Biochemist: This site on an Htaa domain-containing protein from Microbacteriaceae mixes greasy side chains with carboxylates and exposed loop backbone. How does a nanobody cover the first without stranding the polar groups away from water?

The target: MVVGRRADTPGSRAHRLRLLDRLAGTERVVTHLDWGIKETLVGYVTGMADGEVATEDGAGAVGRSFRFPLVRRDGDVLSFSGRVVMTGHGGLLNVVIGDPAIEHGTDGWTLTIADPDVPDDRLVFATLEGIEESDAGLTVASAALTEPGADLFFGPYTRGTPLDAPTVVG

The starting nanobody: ELQLVESGGGLVQAGGSLTVSCAASGRTLSEYTTGWSRQAPGKERELVAVINRYGSTNYADTVKGRFTISRDNAKNTLYLQMNSLKPEDTAMYYCAASRNWFFNIDYWGQGTQVTVSG

This is the structural model for those sequences.
């Protein structure tokens, strides 16, 4: 069950999301992405003597996940804001996961990020499988690195390396 | 079996420039993340520059802006251009290759000495 072109059927899919807003009563969860990225990587970085994981530009840490606020929904594209910056090894490790977006293309669902090396461009970071809508938002069964995504880490990962599955809340 | 042989080290005055090279044989460098490490007398070996299989690079903070790593896949050779050299850059420079760069290094060269005099 892939959440697809629901904007082309405006009553049913847009109505569902609007219904969730109404059923939340006086308290609403602002739509956001919760994503641990990769727990073993984050643990590796935080375990280094000079390792640091920082959140910037509106991103936060919640439990073992990072939280990215929604900034826009355009059809099958959900765009979030904020950055997670992982550093260590005297500056040799410097990975920026910024402004993630969930997008549906002709070959399936992906998570993209701002390309850290190319201004104003997107890097397709991960493939997503098993996306399901629910009253609470979107869940993803699995996430796996793409080849360009794996190359941000300079060698330990390959295409298909498992990531933490993201969740869209609200 | 990848083999790595460095060359181009020598004596240079502070503020000067030097390029060291690493010729590879047995395997293709582009199969690996490759880079340079250095070890100064009495100090631990430290990684200074890395280039991945697709050409993306990164540098240690201590050399950023002064050193440039590059790879010539046709010649199977890795380079480190070192500019604005300081006496603190004096070290044995080692070429390195790995499929798992930040966790362990699979192959090392013998090293080439760079000495920066003030």
């Amino acid at each position: 069950m892939v959440v697809g072109r629901r904007a082309d059927t405006p009553g049913s899919r847009a109505h569902r999301l609007r219904l969730l807003d109404r059923l939340a009563g006086t308290e609403r969860v602002v739509t956001h992405l919760d994503w641990g990225i990769k727990e073993t990587l984050v643990g590796y970085v935080t375990g280094m003597a000079d390792g640091e994981v920082a959140t910037e530009d509106g991103a936060g840490a919640v439990g073992r996940s990072f939280r990215f606020p929604l900034v826009r929904r355009d059809g099958d594209v959900l765009s979030f804001s904020g950055r997670v910056v992982m550093t260590g090894h005297g500056g040799l490790l410097n990975v920026v996961i910024g402004d993630p977006a969930i997008e549906h293309g002709t070959d399936g669902w992906t998570l993209t990020i701002a390309d850290p090396d190319v201004p104003d461009d997107r890097l397709v970071f991960a493939t997503l499988e098993g996306i399901e809508e629910s009253d609470a938002g979107l869940t993803v069964a699995s996430a796996a690195l793409t080849e360009p995504g794996a190359d941000l880490f300079f060698g330990p990962y390959t295409r298909g390396t498992p990531l933490d599955a993201p969740t869209v809340v609200g | 079996e990848l083999q790595l042989v460095e060359s181009g080290g020598g004596l240079v005055q502070a503020g000067g420039s030097l390029t060291v090279s690493c010729a590879a044989s047995g395997r293709t460098l582009s199969e690996y993340t490759t880079g340079w490490s250095r070890q100064a007398p009495g100090k631990e070996r430290e990684l200074v520059a890395v280039i991945n299989r697709y050409g993306s690079t990164n540098y240690a903070d201590t050399v950023k802006g002064r050193f440039t790593i590059s790879r010539d896949n046709a010649k199977n050779t890795l380079y480190l251009q070192m500019n604005s050299l300081k006496p603190e850059d004096t070290a044995m420079y080692y070429c390195a290759a790995s499929r798992n760069w930040f966790f362990n290094i699979d192959y090392w060269g013998q090293g080439t000495q760079v000495t920066v005099s003030g």

Structural biologist: All structures and binding effects here are computed predictions, not experimental results. Numbering is sequential along each chain, with no antibody scheme. Initially, binder residues from all three CDR loops gather around target F154, several also touching target L92.

Biochemist: The starting design is our incumbent. What do the binder mutations Y54Q, S56D, Y59F and R99V do?

Structural biologist: The candidate ranks worse, with no reliable pose. In the incumbent's CDR2, Y54 hydrogen-bonds to target E147 and S56 rests against target F154, while the other two positions are peripheral. An aspartate may be unwelcome near the target's acids, but its effect isn't isolated.

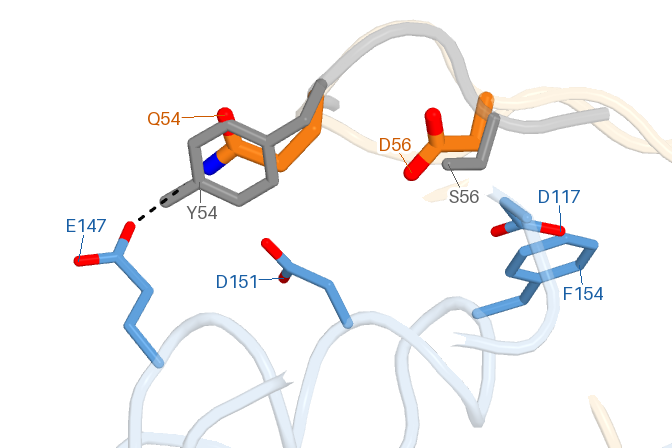
Y54Q and S56D, with old side chains gray, new ones orange, and target D117, E147, D151 and F154 blue. Only one of the repeated predictions is pictured each time, with dashes for its possible hydrogen bonds; the text goes by what most predictions agree on, which may be fewer bonds.

Biochemist: And F102T alone, in CDR3?

Structural biologist: It is predicted to be deleterious. The phenylalanine nestles against target H89, L92, L93 and F154. The candidate's placement is uncertain, but threonine probably covers too little of that largely hydrophobic patch.

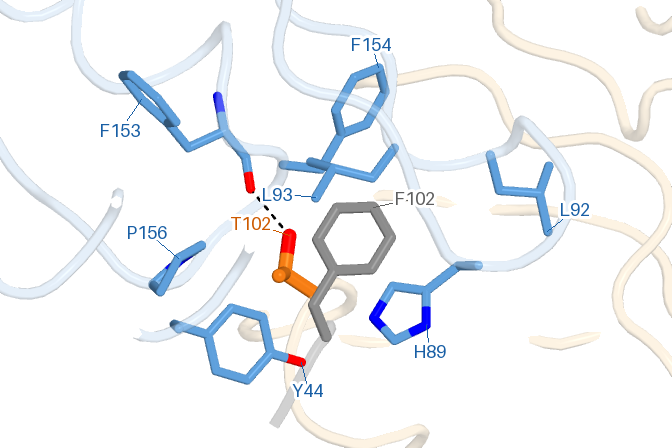
F102T amid target Y44, H89, L92, L93 and F154.

Biochemist: What about Y54D, S56G, Y59H and N100Y?

Structural biologist: That set underperforms in silico and cannot be placed confidently. It removes the binder side chains meeting target E147, D151 and F154 from positions 54 and 56. Repulsion between binder D54 and those acids is plausible.

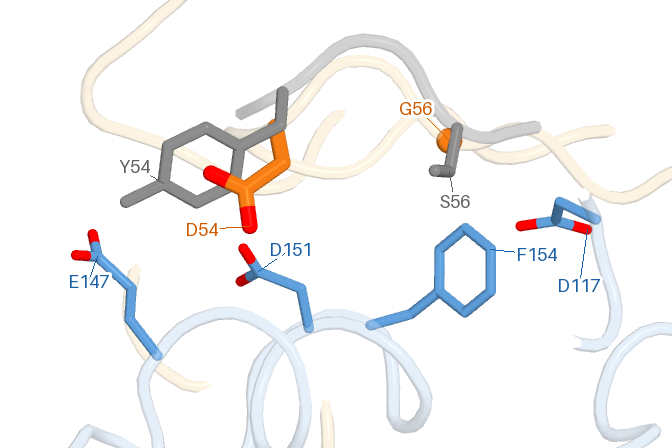
Y54D and S56G laid onto the earlier design's pose, near target D117, E147, D151 and F154.

Biochemist: How do T33F, N100D and F102W fare?

Structural biologist: Predicted binding is stronger, and this becomes the incumbent. In CDR1, F33 gives up threonine's hydrogen bond to the target backbone but lies against F154 and G155. Binder D100 settles onto target P156. W102 keeps the hydrophobic contacts, adds target P156, and exchanges a hydrogen bond with target Y44 for one to the F153 backbone. Indole offers both more surface and an NH donor, though any of the three mutations could be responsible.

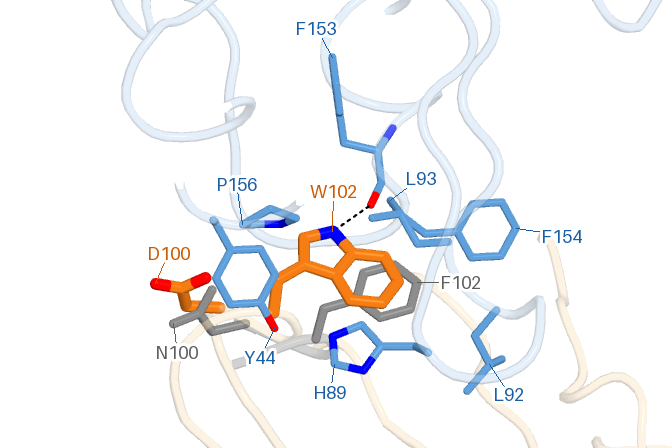
F102W and N100D with target L92, F153, F154 and P156.

Biochemist: From there, F33T, W101V and W102N?

Structural biologist: They are predicted to be roughly neutral, so the incumbent stays. Binder N102 leaves the hydrophobic patch for target Y44. Meanwhile, T33 hydrogen-bonds to the target backbone, V101 meets target P156 and Y157, and CDR2 gains hydrogen bonds. These may offset losing the indole.

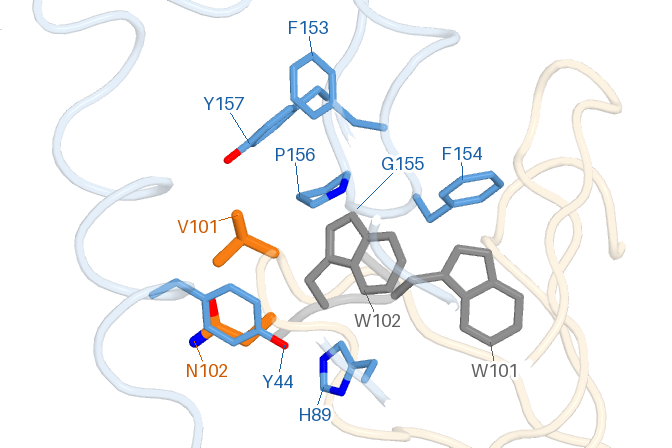
W102N and W101V near target Y44, P156 and Y157.

Biochemist: What does F33W do by itself?

Structural biologist: It ranks about the same and isn't kept. Either ring covers target F154 and G155. Binder W101 takes over target H89 and L92 from W102, suggesting that contacts are redistributed without net gain.

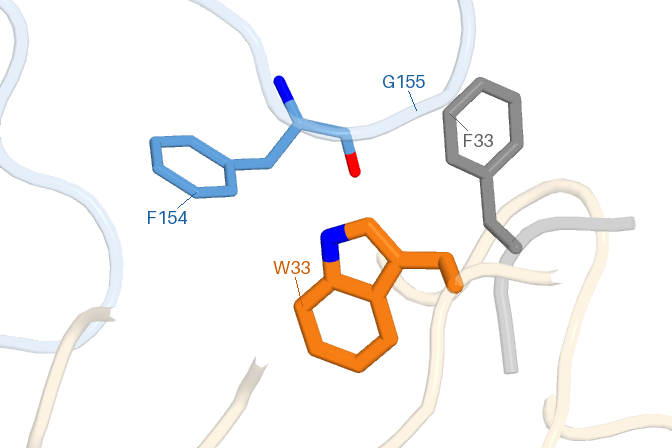
F33W beside target F154 and G155.

Biochemist: And F33T, D100R and W102F?

Structural biologist: The modelled interaction gets much weaker, and no dependable pose emerges. Two positions revert, removing the indole that bonds to target F153, while arginine replaces the aspartate beside target P156. Their effects can't be separated.

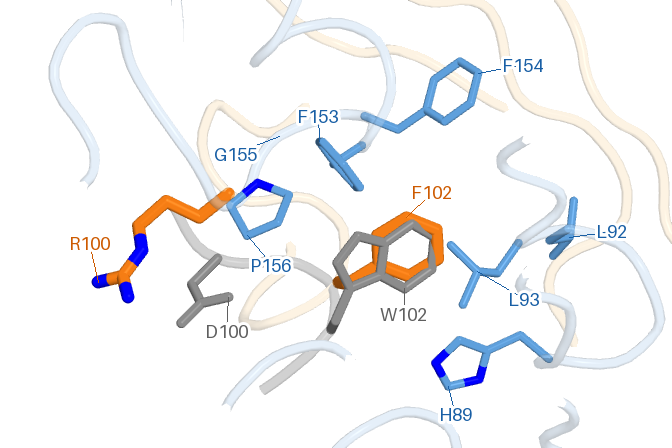
W102F and D100R with target F153, F154 and P156.

Biochemist: What happens with N58R, in CDR2?

Structural biologist: It ranks far better and becomes the incumbent. Asparagine hydrogen-bonds to the backbone of target L92. Arginine still lies against target L92 and F154, but bonds to the N94 backbone and forms a salt bridge with D117. Its aliphatic stem and charged tip seem well matched to a greasy surface with an acidic rim.

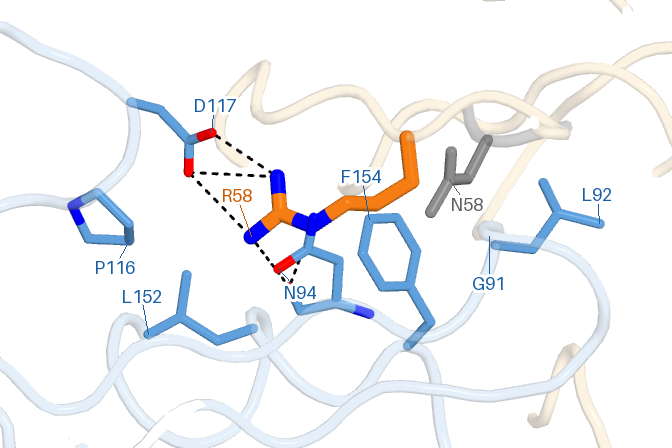
N58R among target L92, N94, D117 and F154.

Biochemist: How does R58Y compare?

Structural biologist: Predicted binding is far weaker. The pose is unresolved, but a neutral tyrosine cannot reproduce the salt bridge to target D117.

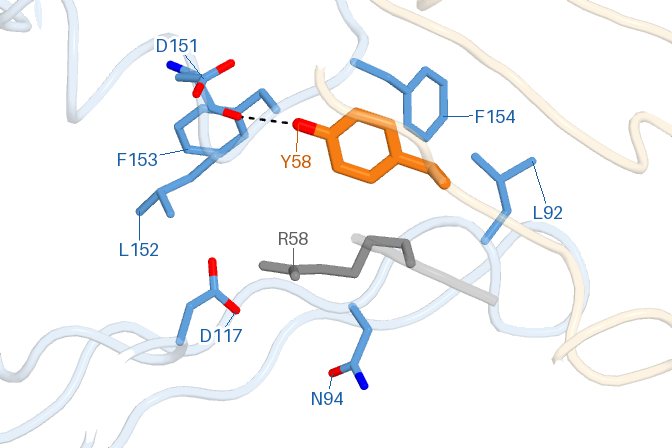
R58Y near target L92, N94, D117 and F154.

Biochemist: And R58Y together with Y54R and Y59T?

Structural biologist: This ranks far worse than the incumbent. Binder Y58 touches target L92, N94 and F154 without arginine's polar bonds, and T59 remains marginal. R54 pairs with target D115 and D117, but several binder contacts with target D151 vanish. Positive charge at another position apparently doesn't compensate here.

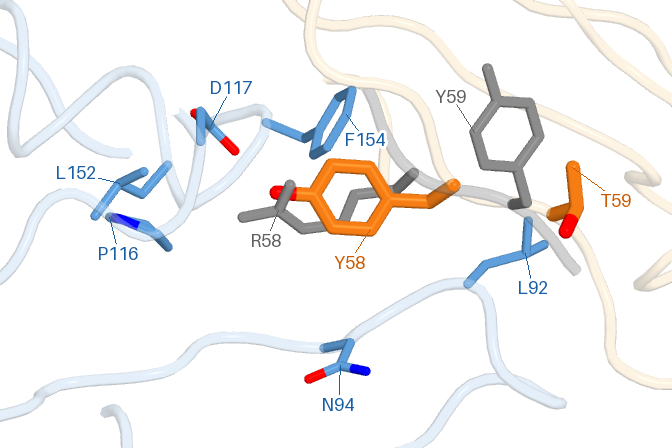
R58Y and Y59T with target L92, N94, D117 and F154.

Biochemist: What about R58V?

Structural biologist: It is predicted to be strongly deleterious. Valine retains contact with target L92 and F154 but loses the N94 hydrogen bond and D117 salt bridge. That points to arginine's tip as the valuable part.

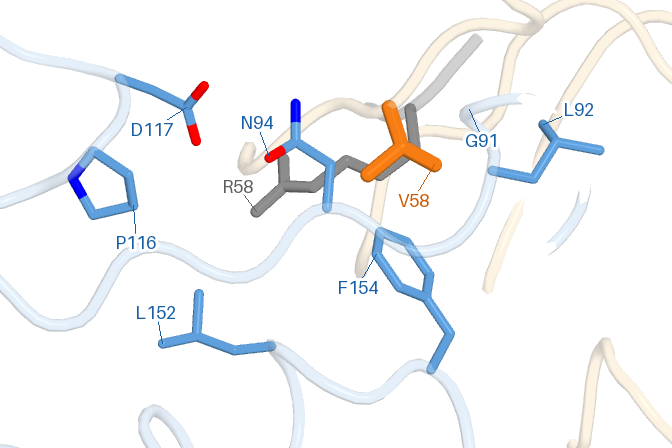
R58V beside target L92, N94, D117 and F154.

Biochemist: How about N52V, R53K and R99G?

Structural biologist: The candidate underperforms badly in silico. Binder N52 and R53 both hydrogen-bond to target D151, and R53 adds a salt bridge. V52 keeps only target F154, while K53, despite its charge, finds no lasting partner. G99 loses just a glancing contact, so releasing target D151 is the likelier cost.

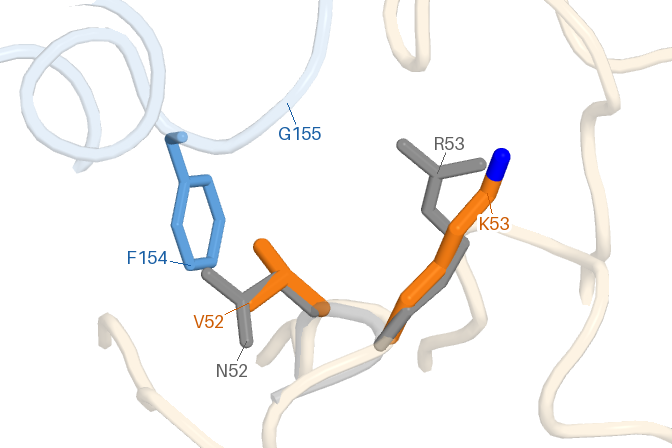
N52V and R53K near target F154 and G155, with the old binder laid onto the new pose.

Biochemist: What do Y54G, S56K, W101F and N104G give?

Structural biologist: The modelled interaction gets much stronger, making this the incumbent. Where binder S56 hydrogen-bonds to target D117, K56 forms salt bridges with D115 and D117 and leans on L152. G54 sheds tyrosine's contacts, F101 preserves a backbone hydrogen bond with target F154, and position 104 stays out of steady contact. Binder W102 also gains target L41 and Y44. Lysine's charge pairing is an attractive explanation, but no candidate tests it alone.

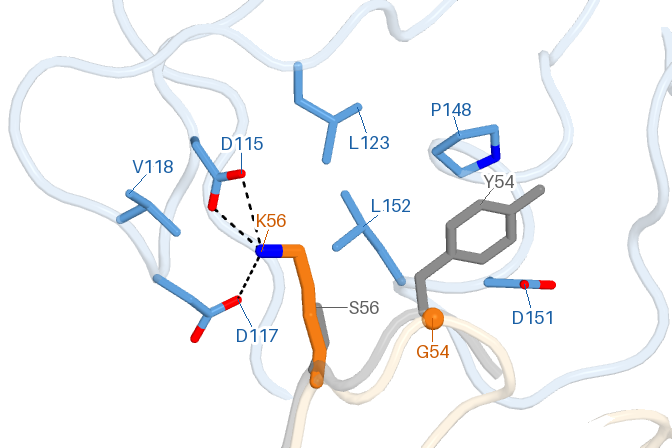
S56K and Y54G with target D115, D117, D151 and L152.

Biochemist: Then R58T, D100F and W102M?

Structural biologist: They rank far worse, leaving the binding geometry uncertain. Threonine lacks the charge to pair with target D117, methionine lacks the indole NH for target F153, and phenylalanine adds bulk beside target G155 and P156. Each could contribute.

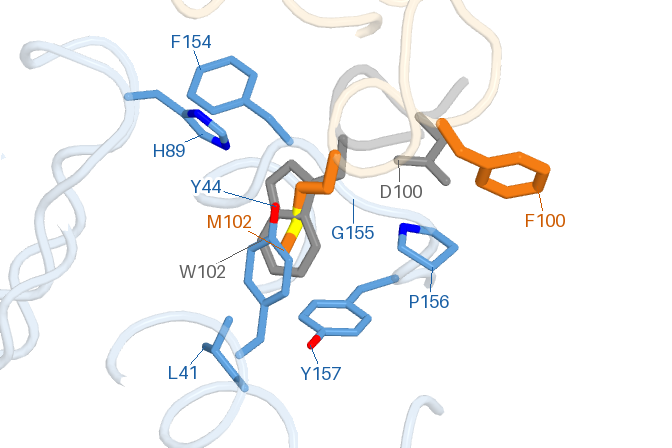
W102M and D100F near target L41, Y44, G155 and P156.

Biochemist: And F33T, F101W and W102F?

Structural biologist: Predicted binding is much weaker. Binder T33 regains its hydrogen bond to target F154 but loses D151, and W101 only grazes F154. F102 shifts toward target H89, L92 and L93, abandoning the F153 bond. Salt bridges from binder R53 to target D151 and K56 to D115 also disappear, suggesting that the disturbance spreads to CDR2.

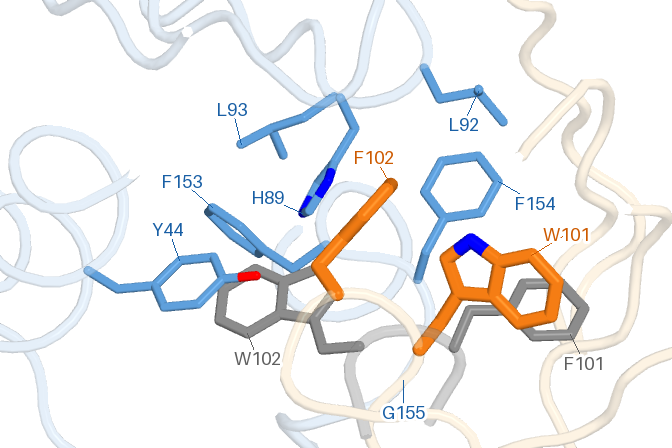
W102F and F101W amid target H89, L92, L93, F153 and F154.

Biochemist: What of N52L, Y59F, D100S and F101V?

Structural biologist: Together they are predicted to be highly deleterious. Leucine cannot make asparagine's side-chain hydrogen bond to target D151, and smaller CDR3 residues may fit less snugly along target F154 to P156. Without a trustworthy pose, that remains conjecture.

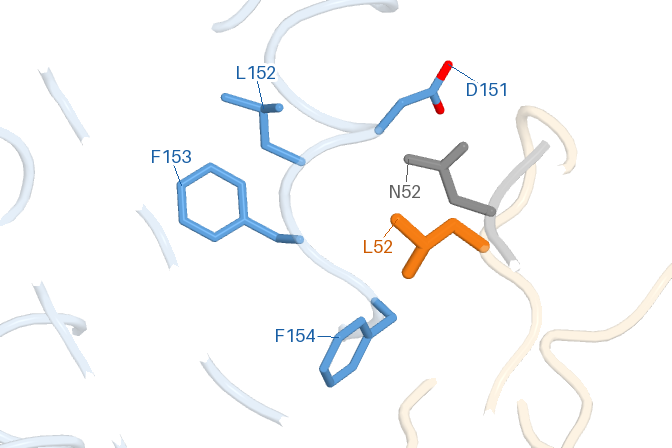
N52L beside target D151, L152, F153 and F154.

Biochemist: How do T28L, D100K and W102V fare?

Structural biologist: They underperform by a wide margin in silico. Binder position 28 has no steady contact either way, and K100 merely brushes target G155 and P156. V102 takes over the target F154 backbone bond from F101, but tryptophan's broad coverage is gone, probably a substantial loss.

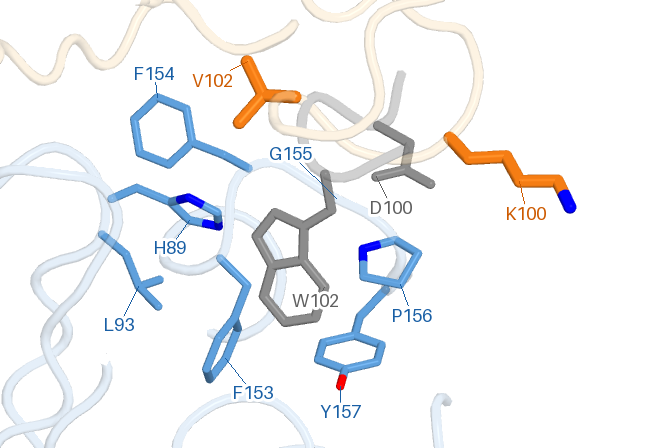
W102V and D100K with target F153, F154, G155, P156 and Y157.

Biochemist: Which design ranks best overall?

Structural biologist: The one carrying T33F, Y54G, S56K, N58R, N100D, W101F, F102W and N104G. It far outperforms the start in silico, with a confidently predicted interface.

Its sequence: ELQLVESGGGLVQAGGSLTVSCAASGRTLSEYFTGWSRQAPGKERELVAVINRGGKTRYADTVKGRFTISRDNAKNTLYLQMNSLKPEDTAMYYCAASRDFWFGIDYWGQGTQVTVSG

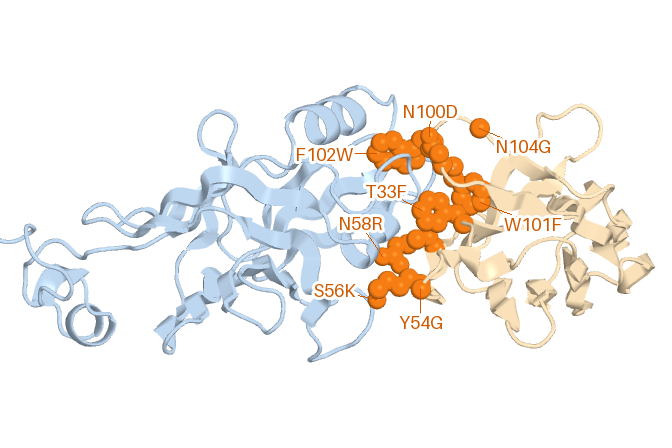
The whole final complex, target pale blue and binder pale orange, with side chains that differ from the start as orange spheres.

Biochemist: So what does this target want from a binder?

Structural biologist: The predictions favor an aromatic core bordered by long, positively charged side chains. The clearest case is binder R58, which spans target L92 and F154 to reach N94 and D117. With less direct support, they favor K56 facing target D115 and D117, and N52 and R53 holding target D151.

In the core, they favor phenylalanine or tryptophan at binder position 33, F101 against target F154, D100 beside target P156, and W102 combining broad packing with a hydrogen bond to the target backbone. These preferences rest mostly on grouped mutations, and one combination replaces both F33 and W102 without an evident penalty.

The predictions argue against uncharged replacements at binder position 58 and against shrinking 102 without compensating contacts. More tentatively, they disfavor acids at 54 or 56, aliphatic residues at 52, and positive charge at 100.